# Designing a helical minibinder against an ImmA/IrrE family metallo-endopeptidase

The target was an ImmA/IrrE family metallo-endopeptidase from Streptococcus uberis, or possibly one domain of it. The site lay across several short strands and their adjoining loops, a surface rich in aromatic side chains with an acidic stretch at one side.

Target sequence: MTAEELCESHGIPIYYFEGNDIDKEGIYNPYYNAIAINSNLDGIKKKKVIYHEFGHKDHTINFYNIHREKAEAQANRKMIRCLLEEYLPQLEDISEFNYIQFMEFAELTTNAEEAIILEELRKLVGN

Starting minibinder, 88 residues: MEEILRKAVKAYTRVILNLFFYLGENFPGAGIEEFERFKKIYEMAEKAKTEEDLEEVLKELKELIEAIAKLIEKLEKEKAKEEGNEGN

Folding the sequences together gives this model.
């Protein structure tokens, strides 16, 4: 299931735009329940931005305005979870999972992101 | 030419998406019909195969931008009258 298919399955259409908006690669519009993505993104970078904005679907406008940093952290966690949900089925056996290879695939680099990967993996596999 | 037209369509799409953000934030509940019209135009753009198709999409986008701008102008004018007793 592609990132676009995931969003569509939740009733969230994606619209691609072009422009030199340096501060915005994507945005979730809560007023019309839609995601806008800069068309200059491709590959894994595009997918990460789509999943991040998808993570905002459960944030009320009030929550986002009051708890912006927390909302962004939750969206980042959701993005990592979505990437894991996509990545794990490609393995013959879950015991083959290597978080370093996953981080290279997902272009994740920080200790904080590593910790999130391990936490979300445990939730997905039940341990 | 086709590549330039496709870039222009995406540039106008950016304008419209920003207008919808403004409209939703400042006038909740407004713009529903305009957003449905945008969805149809976006589908036209996805199905566009020729330069004539893309030129029609651009025309539709320009007309929609104008319609949204007029809607916003009316809504702001109405809001100003409610907050004050003078229209200008």
């Amino acid at each position: 299931m592609t990132a676009e298919e995931l969003c569509e399955s939740h009733g969230i259409p994606i619209y691609y735009f072009e422009g030199n908006d340096i501060d915005k690669e994507g945005i979730y519009n809560p007023y019309y329940n839609a995601i806008a993505i800069n068309s200059n993104l491709d590959g894994i970078k595009k997918k990460k931005v789509i999943y991040h904005e998808f993570g905002h679907k459960d944030h009320t406008i009030n929550f986002y305005n009051i708890h912006r940093e927390k909302a962004e952290a939750q969206a980042n966690r959701k993005m990592i979870r979505c990437l894991l949900e996509e990545y794990l089925p490609q393995l013959e056996d879950i015991s083959e999972f290597n978080y370093i290879q996953f981080m290279e695939f997902a272009e994740l680099t920080t200790n904080a992101e590593e910790a999130i990967i391990l936490e979300e993996l445990r939730k997905l596999v039940g341990n | 030419m086709e590549e330039i037209l496709r870039k222009a369509v995406k540039a106008y799409t950016r304008v419209i998406l920003n207008l919808f953000f403004y409209l939703g934030e400042n006038f909740p509940g407004a713009g529903i019909e305009e957003f449905e019209r945008f969805k149809k135009i976006y589908e036209m753009a996805e199905k566009a195969k020729t330069e004539e198709d893309l030129e029609e999409v651009l025309k539709e986008l320009k007309e929609l931008i104008e319609a949204i701008a007029k809607l916003i102008e009316k809504l702001e004018k109405e809001k100003a009258k409610e907050e004050g007793n003078e229209g200008n």

In the starting design, two binder helices met the target. On helix 1, K10 made a backbone-to-backbone hydrogen bond with target E18, and R14 formed a salt bridge with target D21. Binder L17 lay against target Y15 and F17, while binder F20, F21 and E25 covered the stretch from target I27 to Y32. On helix 2, A30, I32 and F35 met target Y32, and binder F35, F38 and Y42 gathered around target Y15.

A script chose the changes, and each variant was built on and compared with the current lead, the best design up to that point. All structures and outcomes described here came from computation, and none was measured in the laboratory.

## Helix 1 along the target's Y15–F17 strand

The first variant carried L17I, and the modelled interface deteriorated. Leucine had rested on target Y15 and F17. Isoleucine kept both contacts and added target Y16, while binder R14 came against target E18. The contacts alone did not explain the result, although a side chain that branches next to the backbone may have fitted this helical position less comfortably.

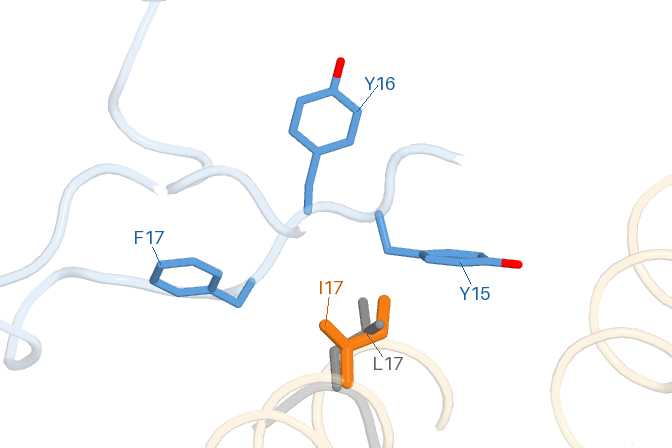
L17I beside target Y15, Y16 and F17, with the old binder laid onto the new pose; the old side chain is gray, the new one orange and target residues blue. Here and below, any dashes link polar atoms that lie close in one sampled model; the text goes by what most predictions agree on, which may be fewer bonds.

Together, V9I and A45L left predicted binding about the same. Neither binder position made a lasting contact with the target before or after it was enlarged. Binder F35 picked up a contact with target A34 to no evident benefit, and the starting design remained the current lead.

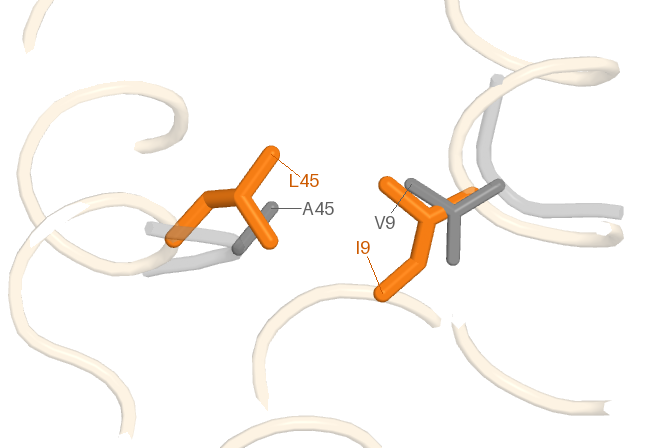
V9I and A45L, with no target residue close enough to be drawn.

K10S was computed to be roughly neutral and was not kept. Like lysine, serine lay against target E18 and hydrogen-bonded to its backbone, and binder R14 gained a bond to that backbone too. The original hydrogen bond had not used the lysine side chain, which may explain why a much shorter residue could serve.

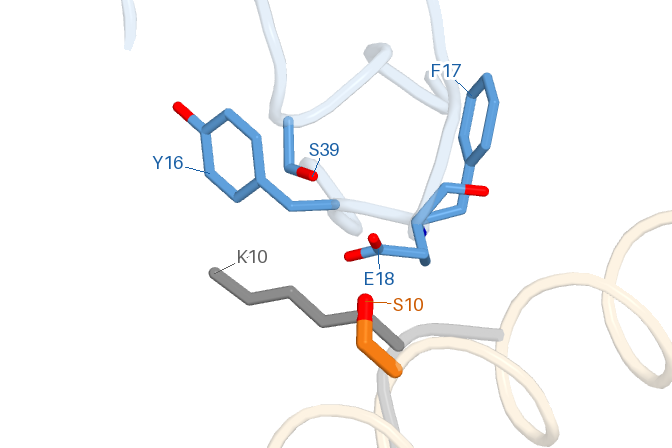
K10S with target Y16, F17, E18 and S39.

## The acidic loop around target D21

The pair N18R and I32D was predicted to stabilize the complex, and this variant became the current lead. Binder N18 had had no steady partner, whereas arginine formed a salt bridge with target D21 and lay against target I22. Arginine suits such a spot because it carries a positive charge at the end of a partly nonpolar stem.

On helix 2, aspartate only grazed target Y32, where isoleucine had packed, and the hydrogen bond from the backbone of binder A30 to that tyrosine disappeared. The new arginine contacts were a plausible source of the gain, but neither change was tested alone.

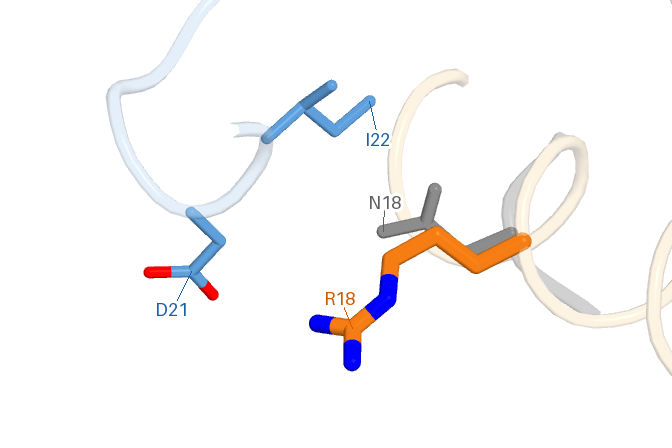
N18R with target D21 and I22.

With R14G, the modelled interface improved, and the glycine was carried forward alongside N18R and I32D. Arginine 14 had touched target F17, G19, D21 and I22, with a hydrogen bond to the backbone of target E18 and a salt bridge to target D21. Glycine made only glancing contact with this region.

Other binder residues adjusted: K7 gained a salt bridge with target E18, L17 reached target I22, and R18 exchanged its salt bridge with target D21 for simple packing. One interpretation is that removing a bulky side chain let the helix and loop settle together more comfortably. A residue with many contacts is not necessarily the best occupant of its position.

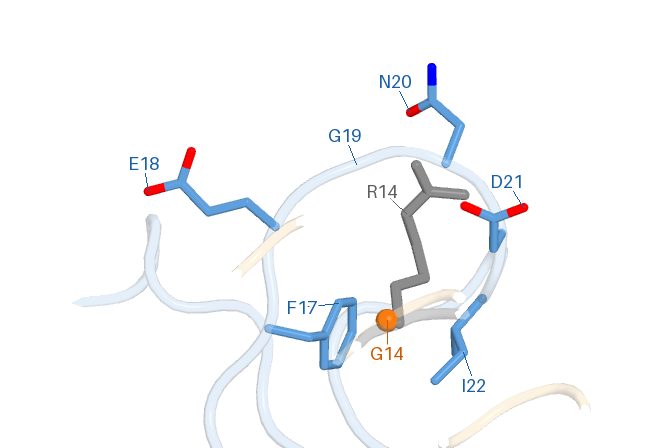
R14G with target F17, E18, G19, N20, D21 and I22.

## The aromatic surface and its surroundings

Combining L17I with Y42F was computed to be strongly unfavorable. At binder position 17, isoleucine kept target F17 and I22 but traded target Y15 for A36. At position 42, phenylalanine still lay against target Y15 but lacked the hydroxyl with which to bond to the backbone of target Y16. Both changes may have contributed; L17I had been unfavorable alone, but in the starting design, so its share here was uncertain.

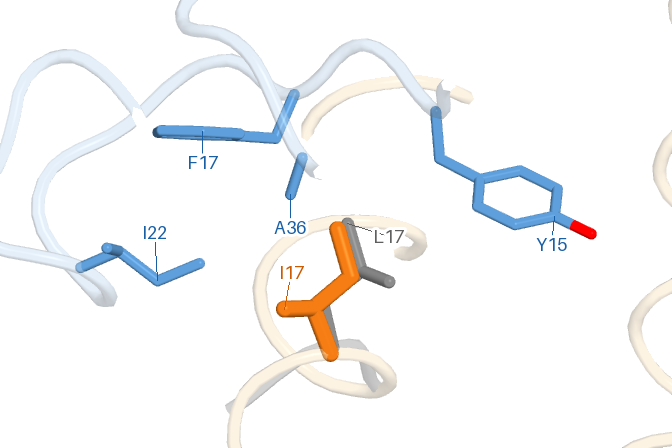
L17I with target Y15, F17, I22 and A36.

A variant with F20L and E25N was predicted to bind about as well as the current lead, which stayed in place. Leucine scarcely reached target Y32, against which phenylalanine had packed. Asparagine gave up glutamate's contact with target Y31, instead hydrogen-bonding to target N29 and touching target I61.

Elsewhere, binder V15 and R18 gained interactions with target D21 and binder F21 met target Y32, while binder L17 lost target F17 and I22. These gains and losses may have offset one another.

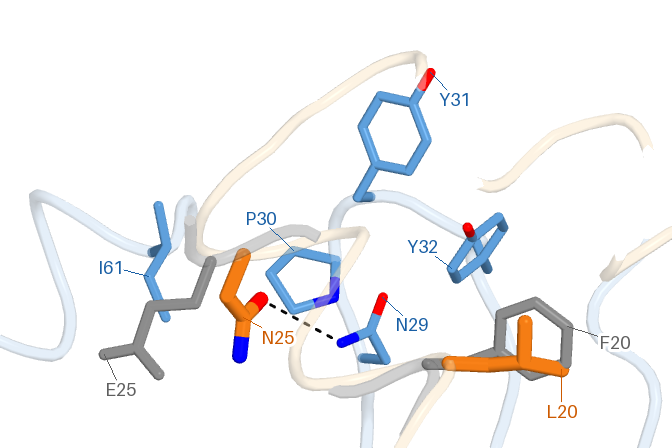
E25N and F20L with target N29, P30, Y31, Y32 and I61.

E2I made no appreciable difference to the modelled interface and was set aside. This position near the start of helix 1 had no steady target contact with either side chain, consistent with its indifference to losing a charge.

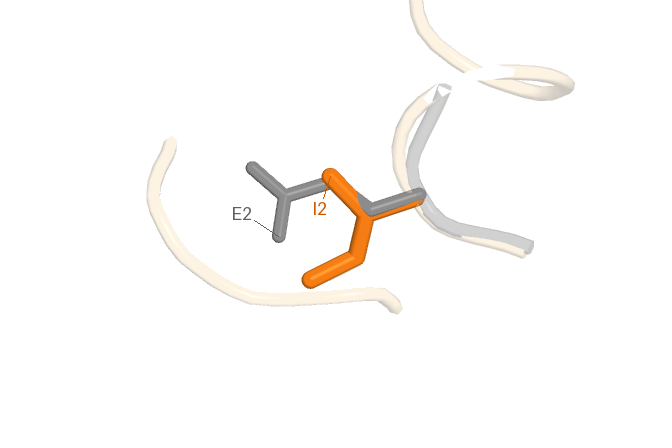
E2I, with no target residue near enough to be shown.

F20W was predicted to destabilize the complex greatly. Tryptophan packed against target Y32 as phenylalanine had, and binder A30 regained its backbone hydrogen bond to that residue, but the salt bridge between binder K7 and target E18 was lost. The larger ring may have disturbed the seating of helix 1, although the contacts did not establish this.

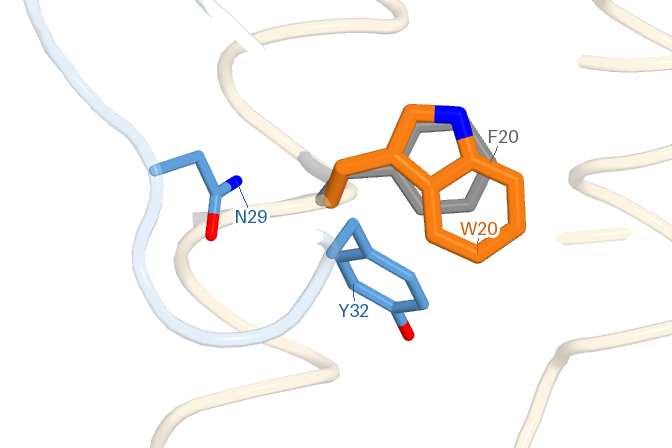
F20W with target N29 and Y32.

The E25I variant was predicted to bind worse. The side chain moved from target Y31 to target I61. Nearby, binder F20 gained a backbone hydrogen bond to target N29, and binder P28 and G29 engaged target Y31. At the acidic loop, however, binder L17 lost target I22 and binder R18 lost target D21. A hydrophobic residue here may have favored one end of the interface at the expense of the other.

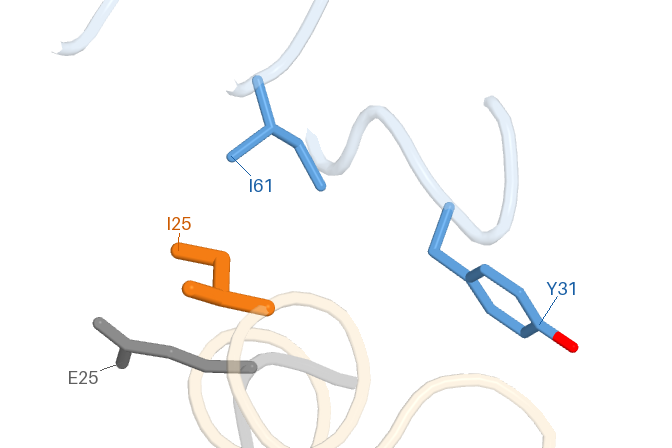
E25I with target Y31 and I61.

The modelled interface also deteriorated with Y42D. Aspartate still touched target Y15, but the hydrogen bond to the backbone of target Y16 was gone. Both replacements tried at binder position 42 lost this bond, suggesting that tyrosine was useful for holding a hydroxyl far enough out to reach the strand.

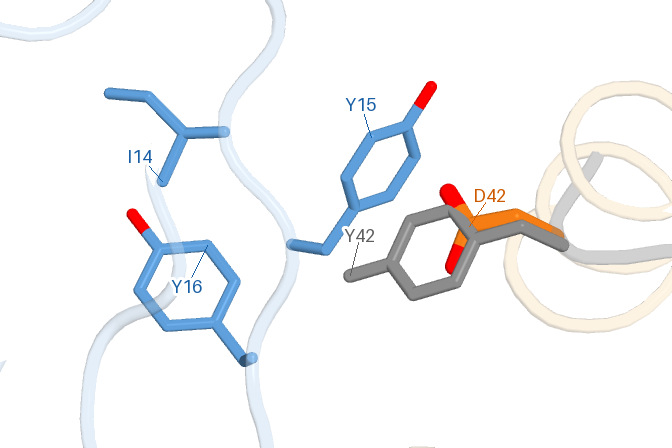
Y42D with target I14, Y15 and Y16.

F20Y was computed to be highly unfavorable. Both rings packed against target Y32, so the contacts offered no explanation for the large effect of one hydroxyl. Taken with the result for tryptophan, and the tolerance of leucine in a paired change, this suggested that binder position 20 had little room for anything larger or more polar than phenylalanine.

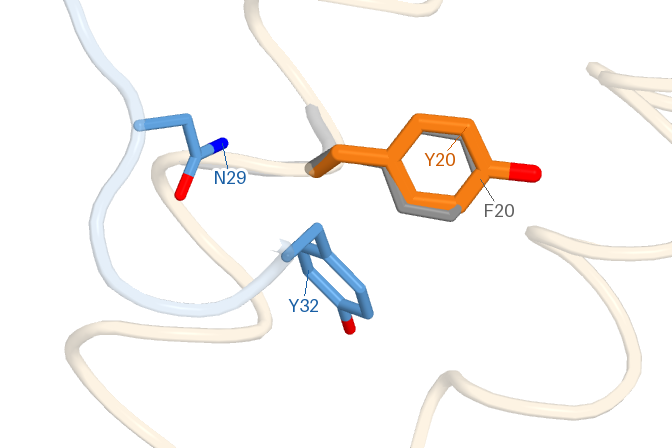
F20Y with target N29 and Y32.

Predicted binding was essentially unchanged by F35N, which was not adopted. Phenylalanine had touched both target Y15 and Y32, whereas asparagine kept only the latter. The backbone hydrogen bond from binder A30 to target Y32 returned and may have compensated for the lost packing.

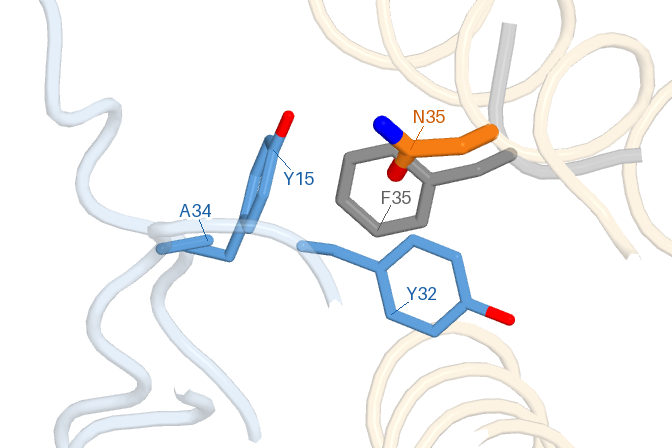
F35N with target Y15, Y32 and A34.

## The middle of helix 1, facing the acidic loop

G14Y was predicted to destabilize the complex. Where glycine had only brushed the surface, tyrosine packed against target F17 and D23 and hydrogen-bonded to the latter. Yet the contacts that had appeared with glycine were lost: binder K7 with target E18, binder L17 with target I22, and binder R18 with target D21. This supported the inference that bulk at position 14 hindered the fit of neighboring residues.

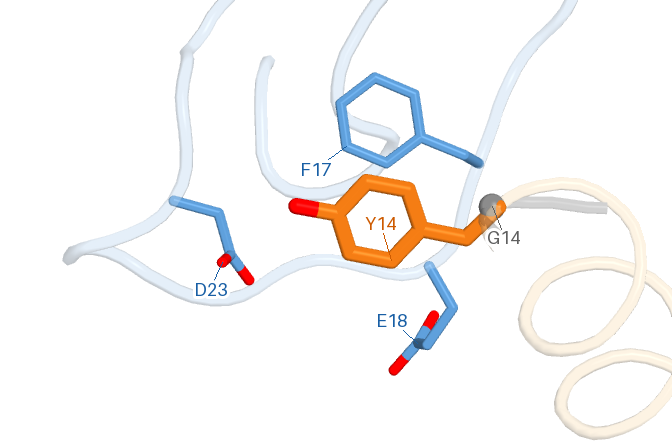
G14Y with target F17, E18 and D23.

V15S had little net effect on the modelled interface, and the current lead was retained. Valine had hardly touched target D21, while serine hydrogen-bonded to it, and binder L17 lost its contact with target I22. Hydrogen bonds near the surface often add little, because both partners can also bond to water.

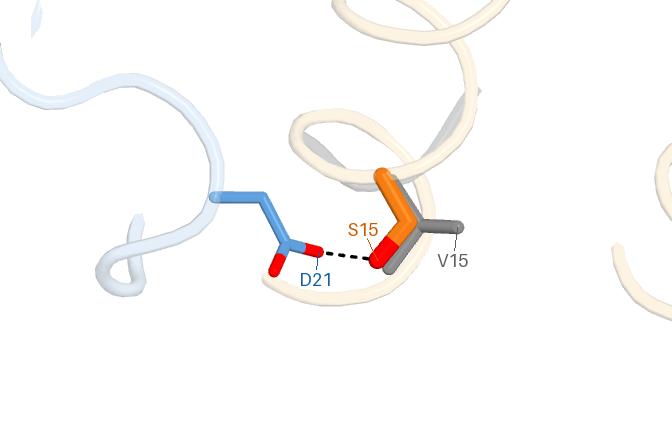
V15S with target D21.

When R18K and E25F were introduced together, the design was predicted to bind worse. Lysine preserved arginine's packing against target D21 and added a hydrogen bond to its backbone, and binder A30 again bonded to target Y32. Phenylalanine lost glutamate's contact with target Y31 and only skimmed target I61. The resemblance to E25I pointed toward position 25, but a cost from R18K could not be excluded.

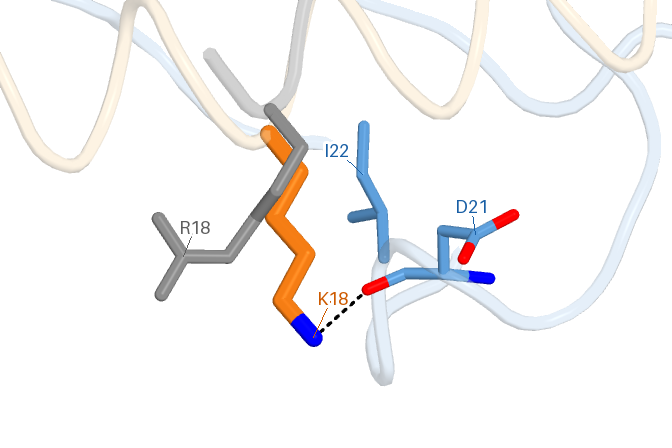
R18K with target D21 and I22.

V15H was computed to be neither favorable nor unfavorable and was not carried forward. Histidine turned valine's faint contact with target D21 into packing and a hydrogen bond. As with serine, an extra polar interaction with this aspartate brought no clear predicted gain.

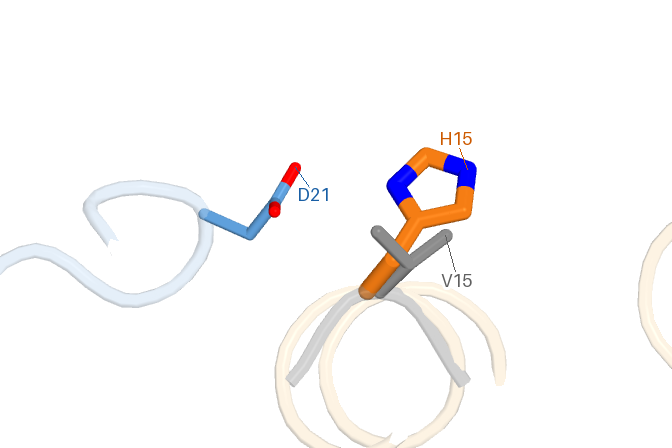
V15H with target D21.

## Helix 2 around target Y15

With K39Q, the predicted stability of the complex stayed about level, and the current lead stood. Glutamine formed a hydrogen bond with target Y15, which lysine had only just reached. The cost of immobilizing a flexible side chain and displacing water may have cancelled the benefit.

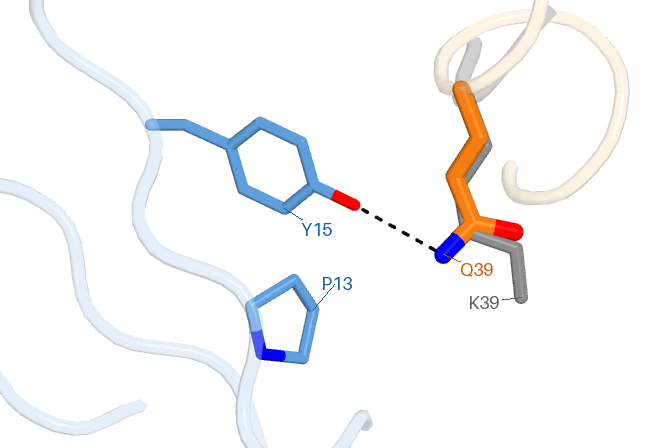
K39Q with target P13 and Y15.

The variant carrying L23F and F38K was predicted to bind far worse. Beforehand, binder L23 had lightly touched target Y32, and binder F38 had packed against target Y15. The variant could not be placed reliably on the target, so its contacts could not be interpreted. Exchanging an aromatic ring for a charge, or crowding position 23, could have been responsible, but the two were not separated.

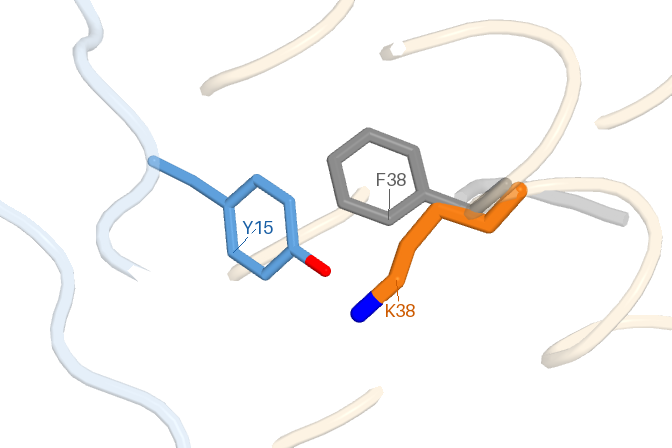
F38K beside target Y15, with the variant laid onto the earlier design's pose.

## The interface as a whole

The best design overall carried N18R, I32D and R14G. It was predicted to bind far better than the starting design, and its interface was modelled with confidence.

Final sequence: MEEILRKAVKAYTGVILRLFFYLGENFPGAGDEEFERFKKIYEMAEKAKTEEDLEEVLKELKELIEAIAKLIEKLEKEKAKEEGNEGN

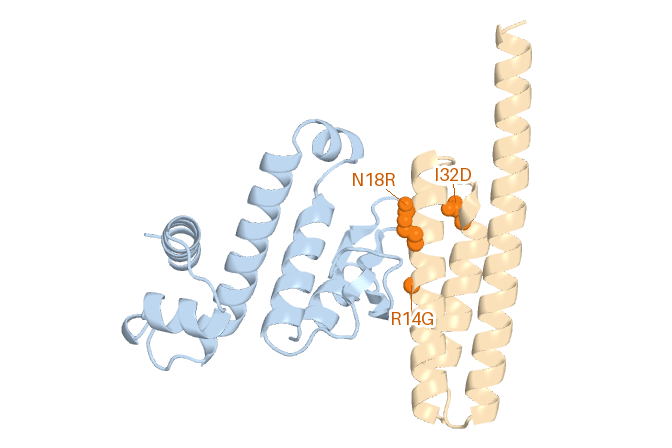
The whole final complex, with the target in pale blue, the binder in pale orange and side chains that differ from the start as orange spheres.

Over the target's aromatic surface, the predictions favored closely fitting hydrophobic side chains. These were leucine at binder position 17, against target Y15, F17 and I22, and phenylalanine at position 20, against target Y32. Tyrosine was preferred at position 42, where it both packed against target Y15 and bonded to the backbone of target Y16. Binder F38 on target Y15 and binder F21 on target I27, Y28 and N29 also belonged to this surface, though the former was changed only in a pair and the latter never.

At the acidic loop, the predictions favored glycine at binder position 14, flanked by positive residues: K7 paired with target E18, and R18, introduced together with D32, lay against target D21. Binder K10 supplied a backbone hydrogen bond to target E18. Positions 10, 15, 35 and 39 tolerated the polar replacements tried, without clear gain.

The predictions argued against bulk at binder position 14, isoleucine at 17, tryptophan or tyrosine at 20, hydrophobic replacement of the polar residue at 25, loss of tyrosine at 42, and the combination of L23F with F38K.